# Mutating a minibinder against a DUF4168 domain-containing protein

The target is a DUF4168 domain-containing protein from Psychroflexus.

Target sequence: MLRTIFFTLAIFVSTFSFAQTEQKVSDEQLKQFANAYQIVQQESMKVQQEMMGVIQEAGLQPQRFNEMYQAENNPNKTVEATDEEKKMFEKAMGKIESMQASIQAKMEEKVKSSGMDMKTYESIMNKMRTSPELQKRIQTLMMSQGQGK

Starting binder: RRRRRRKRLRRFLRFLREHERLYVKFAIDFLLELQKDDPDHPDFPDVVDLLYALLKVLDEDDDDDDDPFTFQAMFSSLQLQAMIEALLARQRQQ

A model of the two together, with the target as the first chain:
């Protein structure tokens, strides 16, 4: 028998839980968040692929770029890099920095278009760090909505 | 200033990392549920183990102000997501 369960599709089983007492998120906000989260995750995957391409086009292997990035951002880490590698690193970093503002604006616009402002979106993200019950509710909603947008 | 641009980028990468961490948690739970329906599938245990390893890298318990988002975790996540997509596609064709 073929079981067709997509990662973004699932059958939700409602459970009685403390979600009503722990969270201050309305059912409508939670549905809006689930939709916005899927959109942001799709864009995040595209961004990660684009950043990898930018790094490689600058002439660095991704692992080498990461070593140089960590050395710049962690005073306990060092790297021995040639002048040419430093040029490649700064070229990639400059491009990634220029991409950041445009990508962030695009993600914010998509969240707003789904009906949720970024403050509320970030608030729900923060609450999920400490609420397994909220995480499960969001996961179930995303699976029941089942459609990438 | 360069430090300010780097700080903005670090905050943005942290935003992406938080979404990735949550996505990995959802993927683990989802694959464990699928494994109940196909316990003999050869790839599920290995994919789940890789997801737990990625989650450990993405976990911010090791991140103070001095250990920012790593591109190694990002690149591993892209490869793992491709493996998850392939696994789900094979499941649908059975």
């Amino acid at each position: 028998m073929l079981r067709t369960i997509f990662f973004t599709l699932a059958i939700f089983v409602s459970t009685f839980s403390f979600a009503q007492t722990e969270q201050k998120v309305s059912d409508e906000q939670l549905k809006q968040f689930a939709n916005a989260y899927q959109i942001v995750q799709q864009e995040s995957m595209k961004v990660q692929q684009e950043m990898m391409g930018v790094i490689q086009e600058a002439g660095l292997q991704p692992q080498r770029f990461n070593e140089m990035y960590q050395a710049e951002n962690n005073p306990n880490k060092t790297v021995e890099a040639t002048d040419e590698e430093k040029k490649m690193f700064e070229k990639a970093m400059g491009k990634i920095e220029s991409m950041q503002a445009s990508i962030q604006a695009k993600m914010e616009e998509k969240v707003k278009s789904s009906g949720m402002d970024m403050k509320t979106y970030e608030s729900i993200m923060n609450k999920m760090r400490t609420s397994p019950e909220l995480q499960k509710r969001i996961q179930t909603l995303m699976m029941s909505q089942g459609q990438g947008k | 200033r360069r430090r300010r641009r780097r700080k903005r980028l670090r905050r943005f990468l942290r935003f992406l990392r938080e979404h990735e961490r949550l996505y990995v948690k959802f993927a683990i739970d989802f694959l464990l549920e699928l494994q109940k329906d196909d316990p003999d599938h050869p790839d599920f245990p290995d994919v789940v183990d890789l997801l737990y390893a990625l989650l450990k890298v993405l976990d911010e318990d090791d991140d103070d102000d001095d250990d920012p988002f790593t591109f190694q975790a990002m690149f591993s996540s892209l490869q793992l997501q491709a493996m998850i997509e392939a696994l789900l596609a094979r499941q649908r064709q059975q």

All structures and changes in binding described here are computed, and none is measured.

## Step 1

The binder mutations L13V + F71Y reduce predicted binding, so the starting design remains the incumbent. In helix 1, shortening Leu13 removes its contact with target Met51. In helix 3, Phe71 lies against target Ile55, Phe65 and Tyr69, whereas tyrosine leaves these for Pro62 and Gln63, staying beside Asn66. Either loss of hydrophobic contact could be responsible.

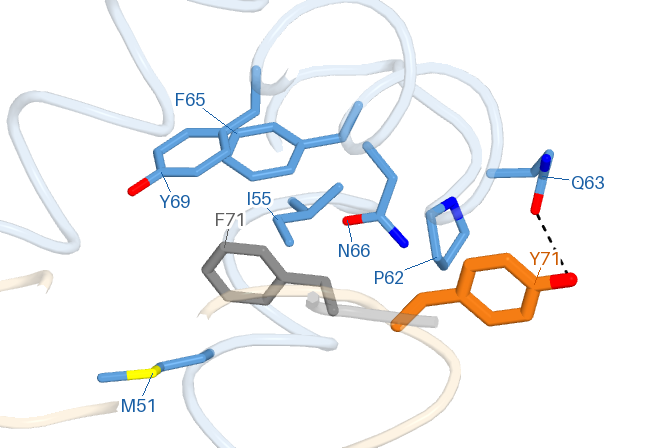
F71Y (old side chain gray, new orange) with target Met51, Ile55, Pro62, Gln63, Phe65, Asn66 and Tyr69 (blue). Only one of the repeated predictions is pictured each time, with dashes for its possible hydrogen bonds; the discussion ignores those that don't recur across predictions.

## Step 2

With K25A + D67N, predicted binding is essentially unchanged, and the incumbent stays. Position 25 only brushes target Gln135 as either residue, and loop residue 67 loses a marginal contact with target Lys77. Neither charge appears to contribute much.

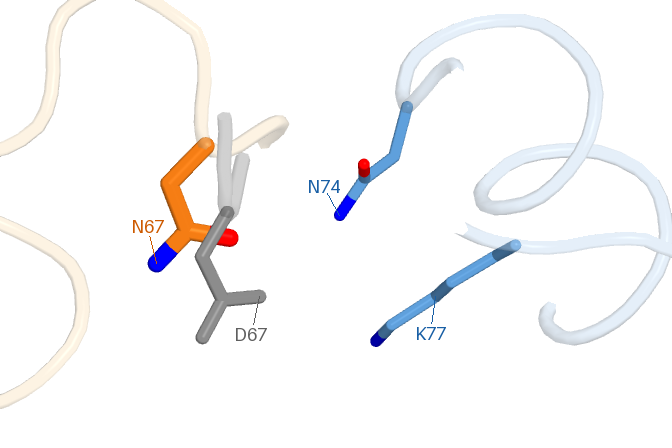
D67N with target Asn74 and Lys77.

## Step 3

H19Q + F71W improves predicted binding and becomes the incumbent. In helix 1, glutamine preserves histidine's hydrogen bond to target Tyr121 and adds one to Gln41. Trp71 retains phenylalanine's partners and also reaches target Met51 and Ile96. The larger ring plausibly fills this hydrophobic pocket more completely, although the two mutations cannot be credited separately.

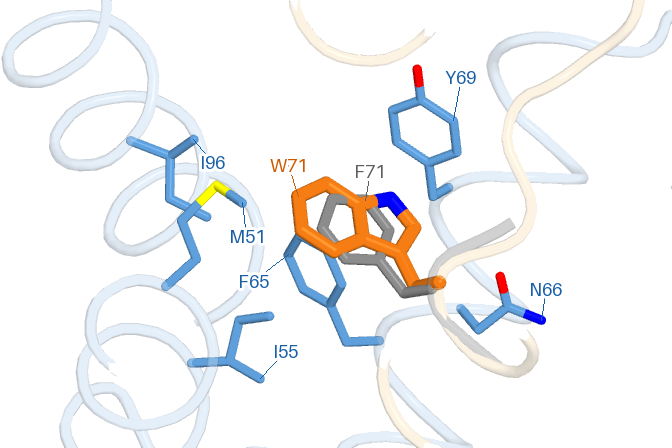
F71W with target Met51, Ile55, Phe65, Asn66, Tyr69 and Ile96.

## Step 4

E20S + F26I is superior by the score and is carried forward. Glu20 hardly engages the target, but the small serine hydrogen-bonds to its Gln48. Further along helix 1, Ile26 gives up phenylalanine's contacts with target Tyr37, Ile138 and Met142 for Gln135 and Gln139. Binder Tyr23 now rests against Tyr37 and Met142, which suggests that it takes over the vacated surface.

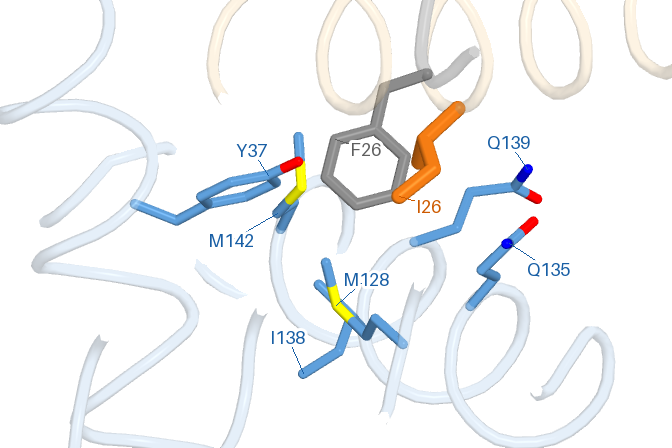
F26I with target Tyr37, Met128, Gln135, Ile138, Gln139 and Met142.

## Step 5

After L54F + L78V, predicted binding is improved, and both mutations join the incumbent. In helix 3, Val78 keeps target Gln48 and exchanges Met45 and Gln49 for Met52, perhaps a better fit for a short nonpolar side chain. Position 54, in helix 2, has no persistent target contact before or after, so any contribution is presumably indirect.

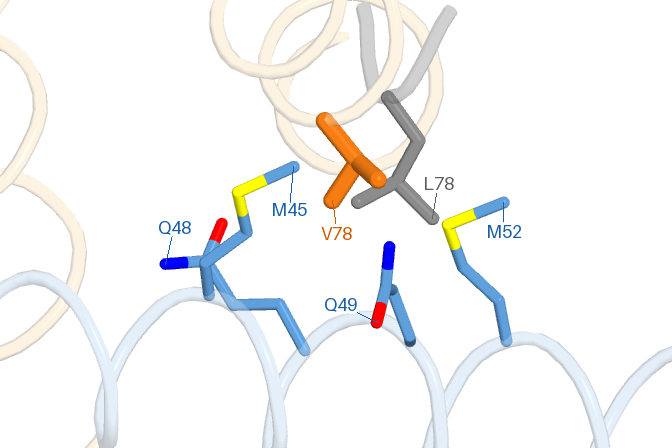
L78V with target Met45, Gln48, Gln49 and Met52.

## Step 6

L22I + T70D is inferior by the score and is discarded. In helix 1, Ile22 keeps target Met128 but trades Gln135 for Arg129. In the loop, Asp70 hydrogen-bonds to target Asn66, which threonine simply leans against. The new bond may not offset losses elsewhere, including the salt bridge from binder Arg2 to target Glu72.

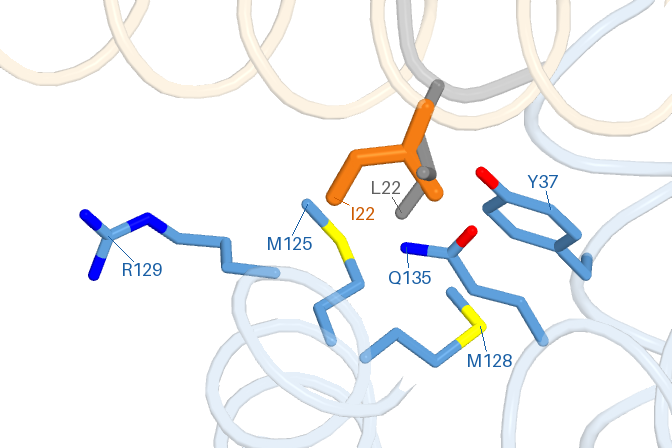
L22I with target Tyr37, Met125, Met128, Arg129 and Gln135.

## Step 7

Predicted binding is sharply reduced by L22I + D29G, leaving the incumbent in place. Ile22 again loses target Gln135, this time gaining Tyr37 and Met125. Position 29 merely grazes target Gln139 in both designs, so its contacts explain little. Glycine and β-branched isoleucine both favor helices less than the residues they replace, and may together weaken helix 1.

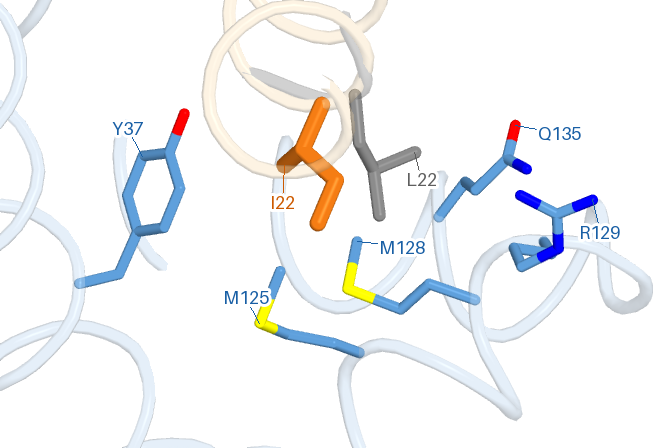
L22I with target Tyr37, Met125, Met128, Arg129 and Gln135.

## Step 8

E18M + Q19E is far inferior by the score and is not kept. Position 18 stays at the fringe of target Met125 and Arg129. Glu19 retains the hydrogen bond to target Tyr121 but loses glutamine's hydrogen bonding with Tyr37. A carboxylate cannot donate hydrogen bonds as an amide does, and its charge is probably costly beside nonpolar target Val40.

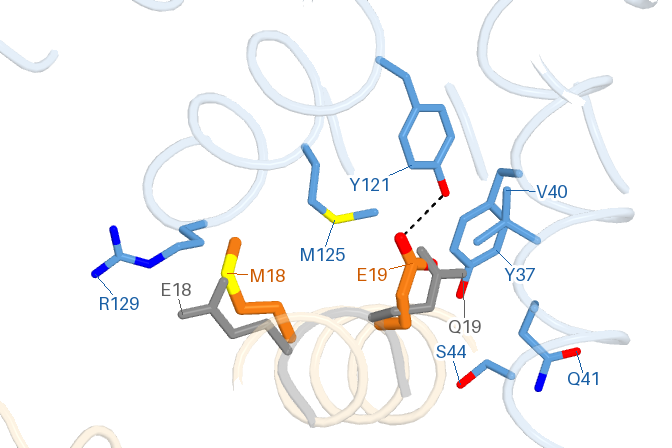
Q19E and E18M with target Tyr37, Val40, Gln41, Ser44, Tyr121, Met125 and Arg129.

## Step 9

R6K + F75Y greatly reduces predicted binding, and the incumbent stands. Arg6, in helix 1, forms salt bridges with target Glu72 and Glu97 and touches Met93, while lysine keeps only Glu72. In helix 3, Phe75 covers target Met52, Ile55, Gln56 and Pro62, but tyrosine holds only Met52. Its hydroxyl may be unwelcome on this largely nonpolar patch.

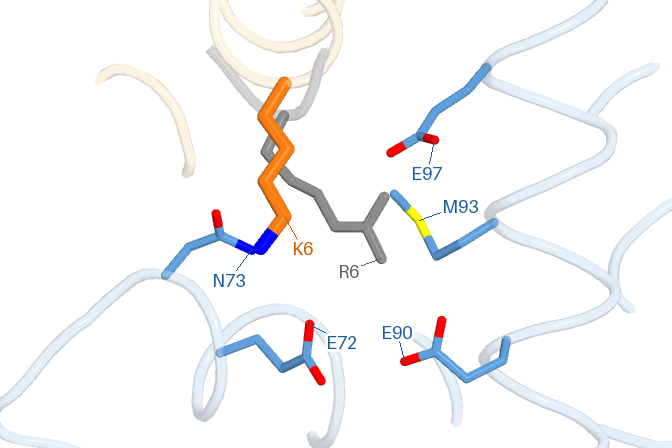
R6K with target Glu72, Asn73, Glu90, Met93 and Glu97.

## Step 10

With F30M + Q72I, predicted binding is much reduced, so neither is adopted. The binder shifts on the target. In helix 3, Gln72 adjoins target Pro62, Gln63 and Asn66, whereas isoleucine sits by Gln48 and Met52. In helix 1, Met30 loses the ring's contact with target Ser144. Because the whole pose moves, these differences may be consequences as much as causes.

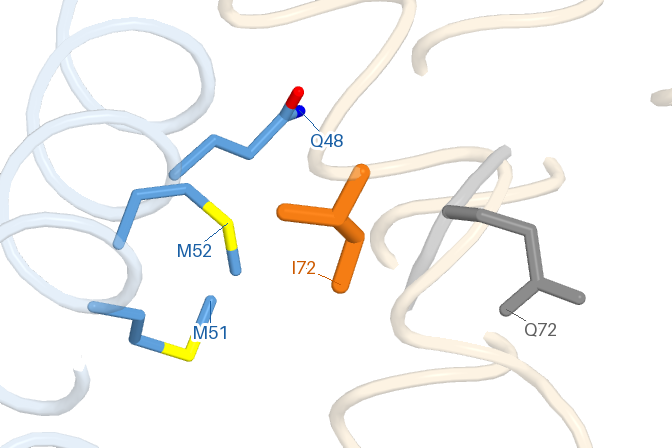
Q72I with target Gln48, Met51 and Met52, the old binder laid onto the new pose.

## Step 11

Q19E + Y52R scores as far inferior and is set aside. Glu19 now forms a salt bridge with target Arg129 but abandons Tyr37, Val40 and Tyr121. Position 52, in helix 2, has no stable target contact as either residue. Both glutamate designs lose Tyr37, which supports a preference for a neutral amide at 19, though Arg52 could also disturb the binder's fold.

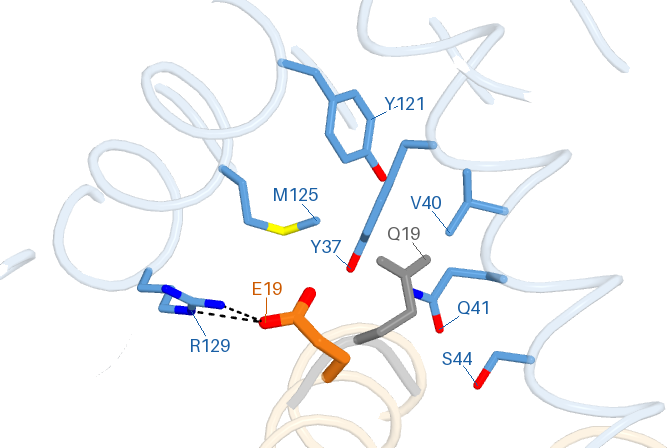
Q19E with target Tyr37, Val40, Gln41, Ser44, Tyr121, Met125 and Arg129.

## Step 12

For Q72A + F75K, predicted binding is strongly reduced, and the incumbent is retained. Ala72 scarcely reaches target Asn66, and Lys75 makes only glancing contact with Met52. Helix 3 thus gives up much of its hold around target Pro62. As with tyrosine, a polar tip at 75 seems ill suited to the patch.

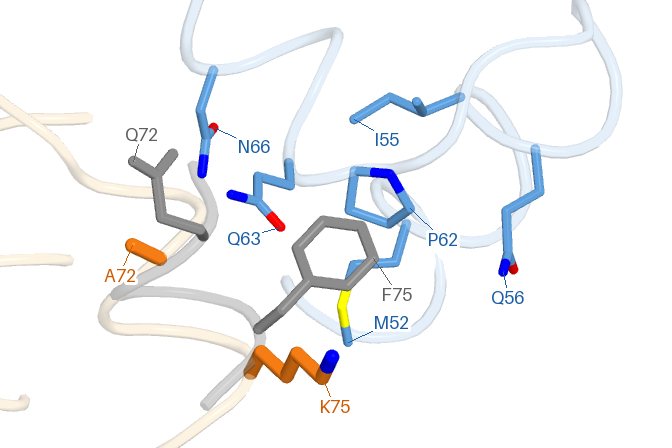
F75K and Q72A with target Met52, Ile55, Gln56, Pro62, Gln63 and Asn66.

## Step 13

D29M + L51F is markedly inferior by the score and is dropped. Met29 lies along target Gln135, Lys136 and Gln139, engaging more than aspartate does, yet binder Leu22 loses Gln135. Position 51, in helix 2, has no lasting target contact in either form. The contacts do not explain so large a decline, which could reflect strain within the binder or loss of the charge at 29.

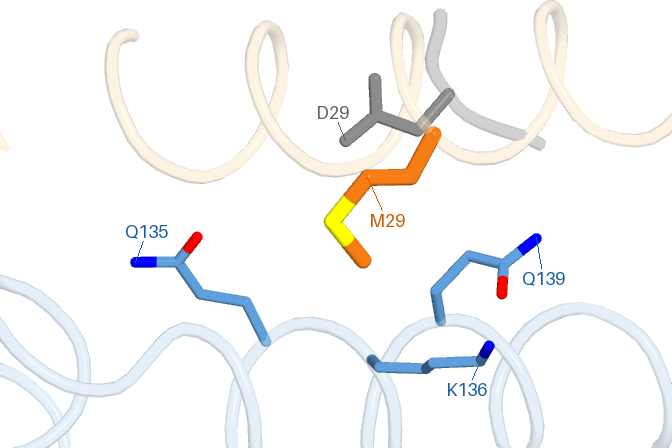
D29M with target Gln135, Lys136 and Gln139.

## Step 14

L9T + W71L reduces predicted binding and does not replace the incumbent. In helix 1, Thr9 exchanges target Ile96 and Gln100 for Glu97. Leu71 keeps Tyr69 and the backbone hydrogen bond with Asn66 but no longer reaches target Met51, Ile55, Phe65 or Ile96. Both smaller side chains probably leave hydrophobic surface uncovered.

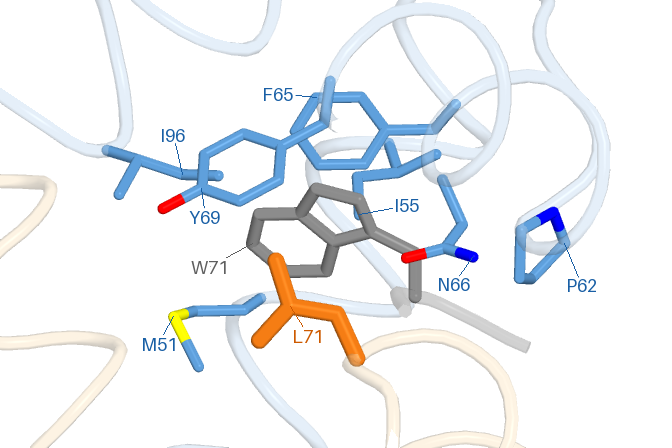
W71L with target Met51, Ile55, Pro62, Phe65, Asn66, Tyr69 and Ile96.

## Step 15

Predicted binding is reduced substantially with R6K + F44L, and the incumbent holds. Lys6 again pairs with target Glu72 while losing Glu97 and Met93, suggesting that arginine's longer reach and broad guanidinium group are needed to span the two acids. Position 44, in helix 2, makes no consistent target contact, but its smaller side chain may also affect the fold.

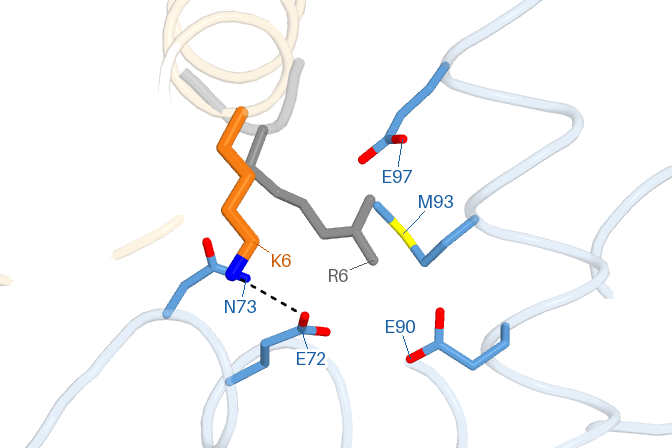
R6K with target Glu72, Asn73, Glu90, Met93 and Glu97.

## Final design and target preferences

The best design carries H19Q + E20S + F26I + L54F + F71W + L78V. It is far superior to the start by the score, and its interface is predicted with confidence.

Final binder: RRRRRRKRLRRFLRFLREQSRLYVKIAIDFLLELQKDDPDHPDFPDVVDLLYAFLKVLDEDDDDDDDPFTWQAMFSSVQLQAMIEALLARQRQQ

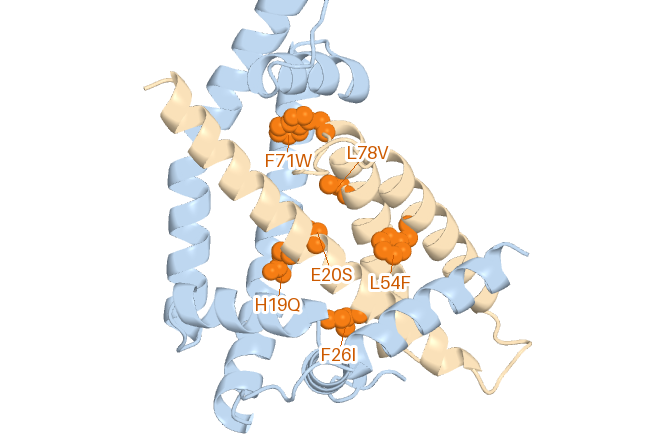
The final complex, with the target pale blue, the binder pale orange and side chains that differ from the start as orange spheres.

Helices 1 and 3 carry most of the interface. Since mutations come in pairs, preferences at single positions are inferences. In helix 1, the predictions favor arginine at 6, between target Glu72 and Glu97, followed by a hydrophobic face of Leu9, Phe12, Leu13, Phe15 and Leu16. They then favor a neutral amide at 19 for target Tyr37 and Tyr121, a small hydroxyl at 20 for Ser44 and Gln48, and Leu22, Tyr23, Ile26 and Phe30 along the target surface that includes Met128, Met142 and Met143.

In helix 3, the predictions favor tryptophan at 71 for the pocket lined by target Met51, Ile55, Phe65, Tyr69 and Ile96. Glutamine suits 72, phenylalanine suits 75 against Met52 and Pro62, and a compact valine suits 78.

They argue against lysine at 6, glutamate at 19, isoleucine at 22, tyrosine or leucine at 71, polar tips at 75, and replacing Asp29 or Gln72 with the nonpolar residues tried. An added salt bridge or wider contact at one position does not by itself ensure better predicted binding.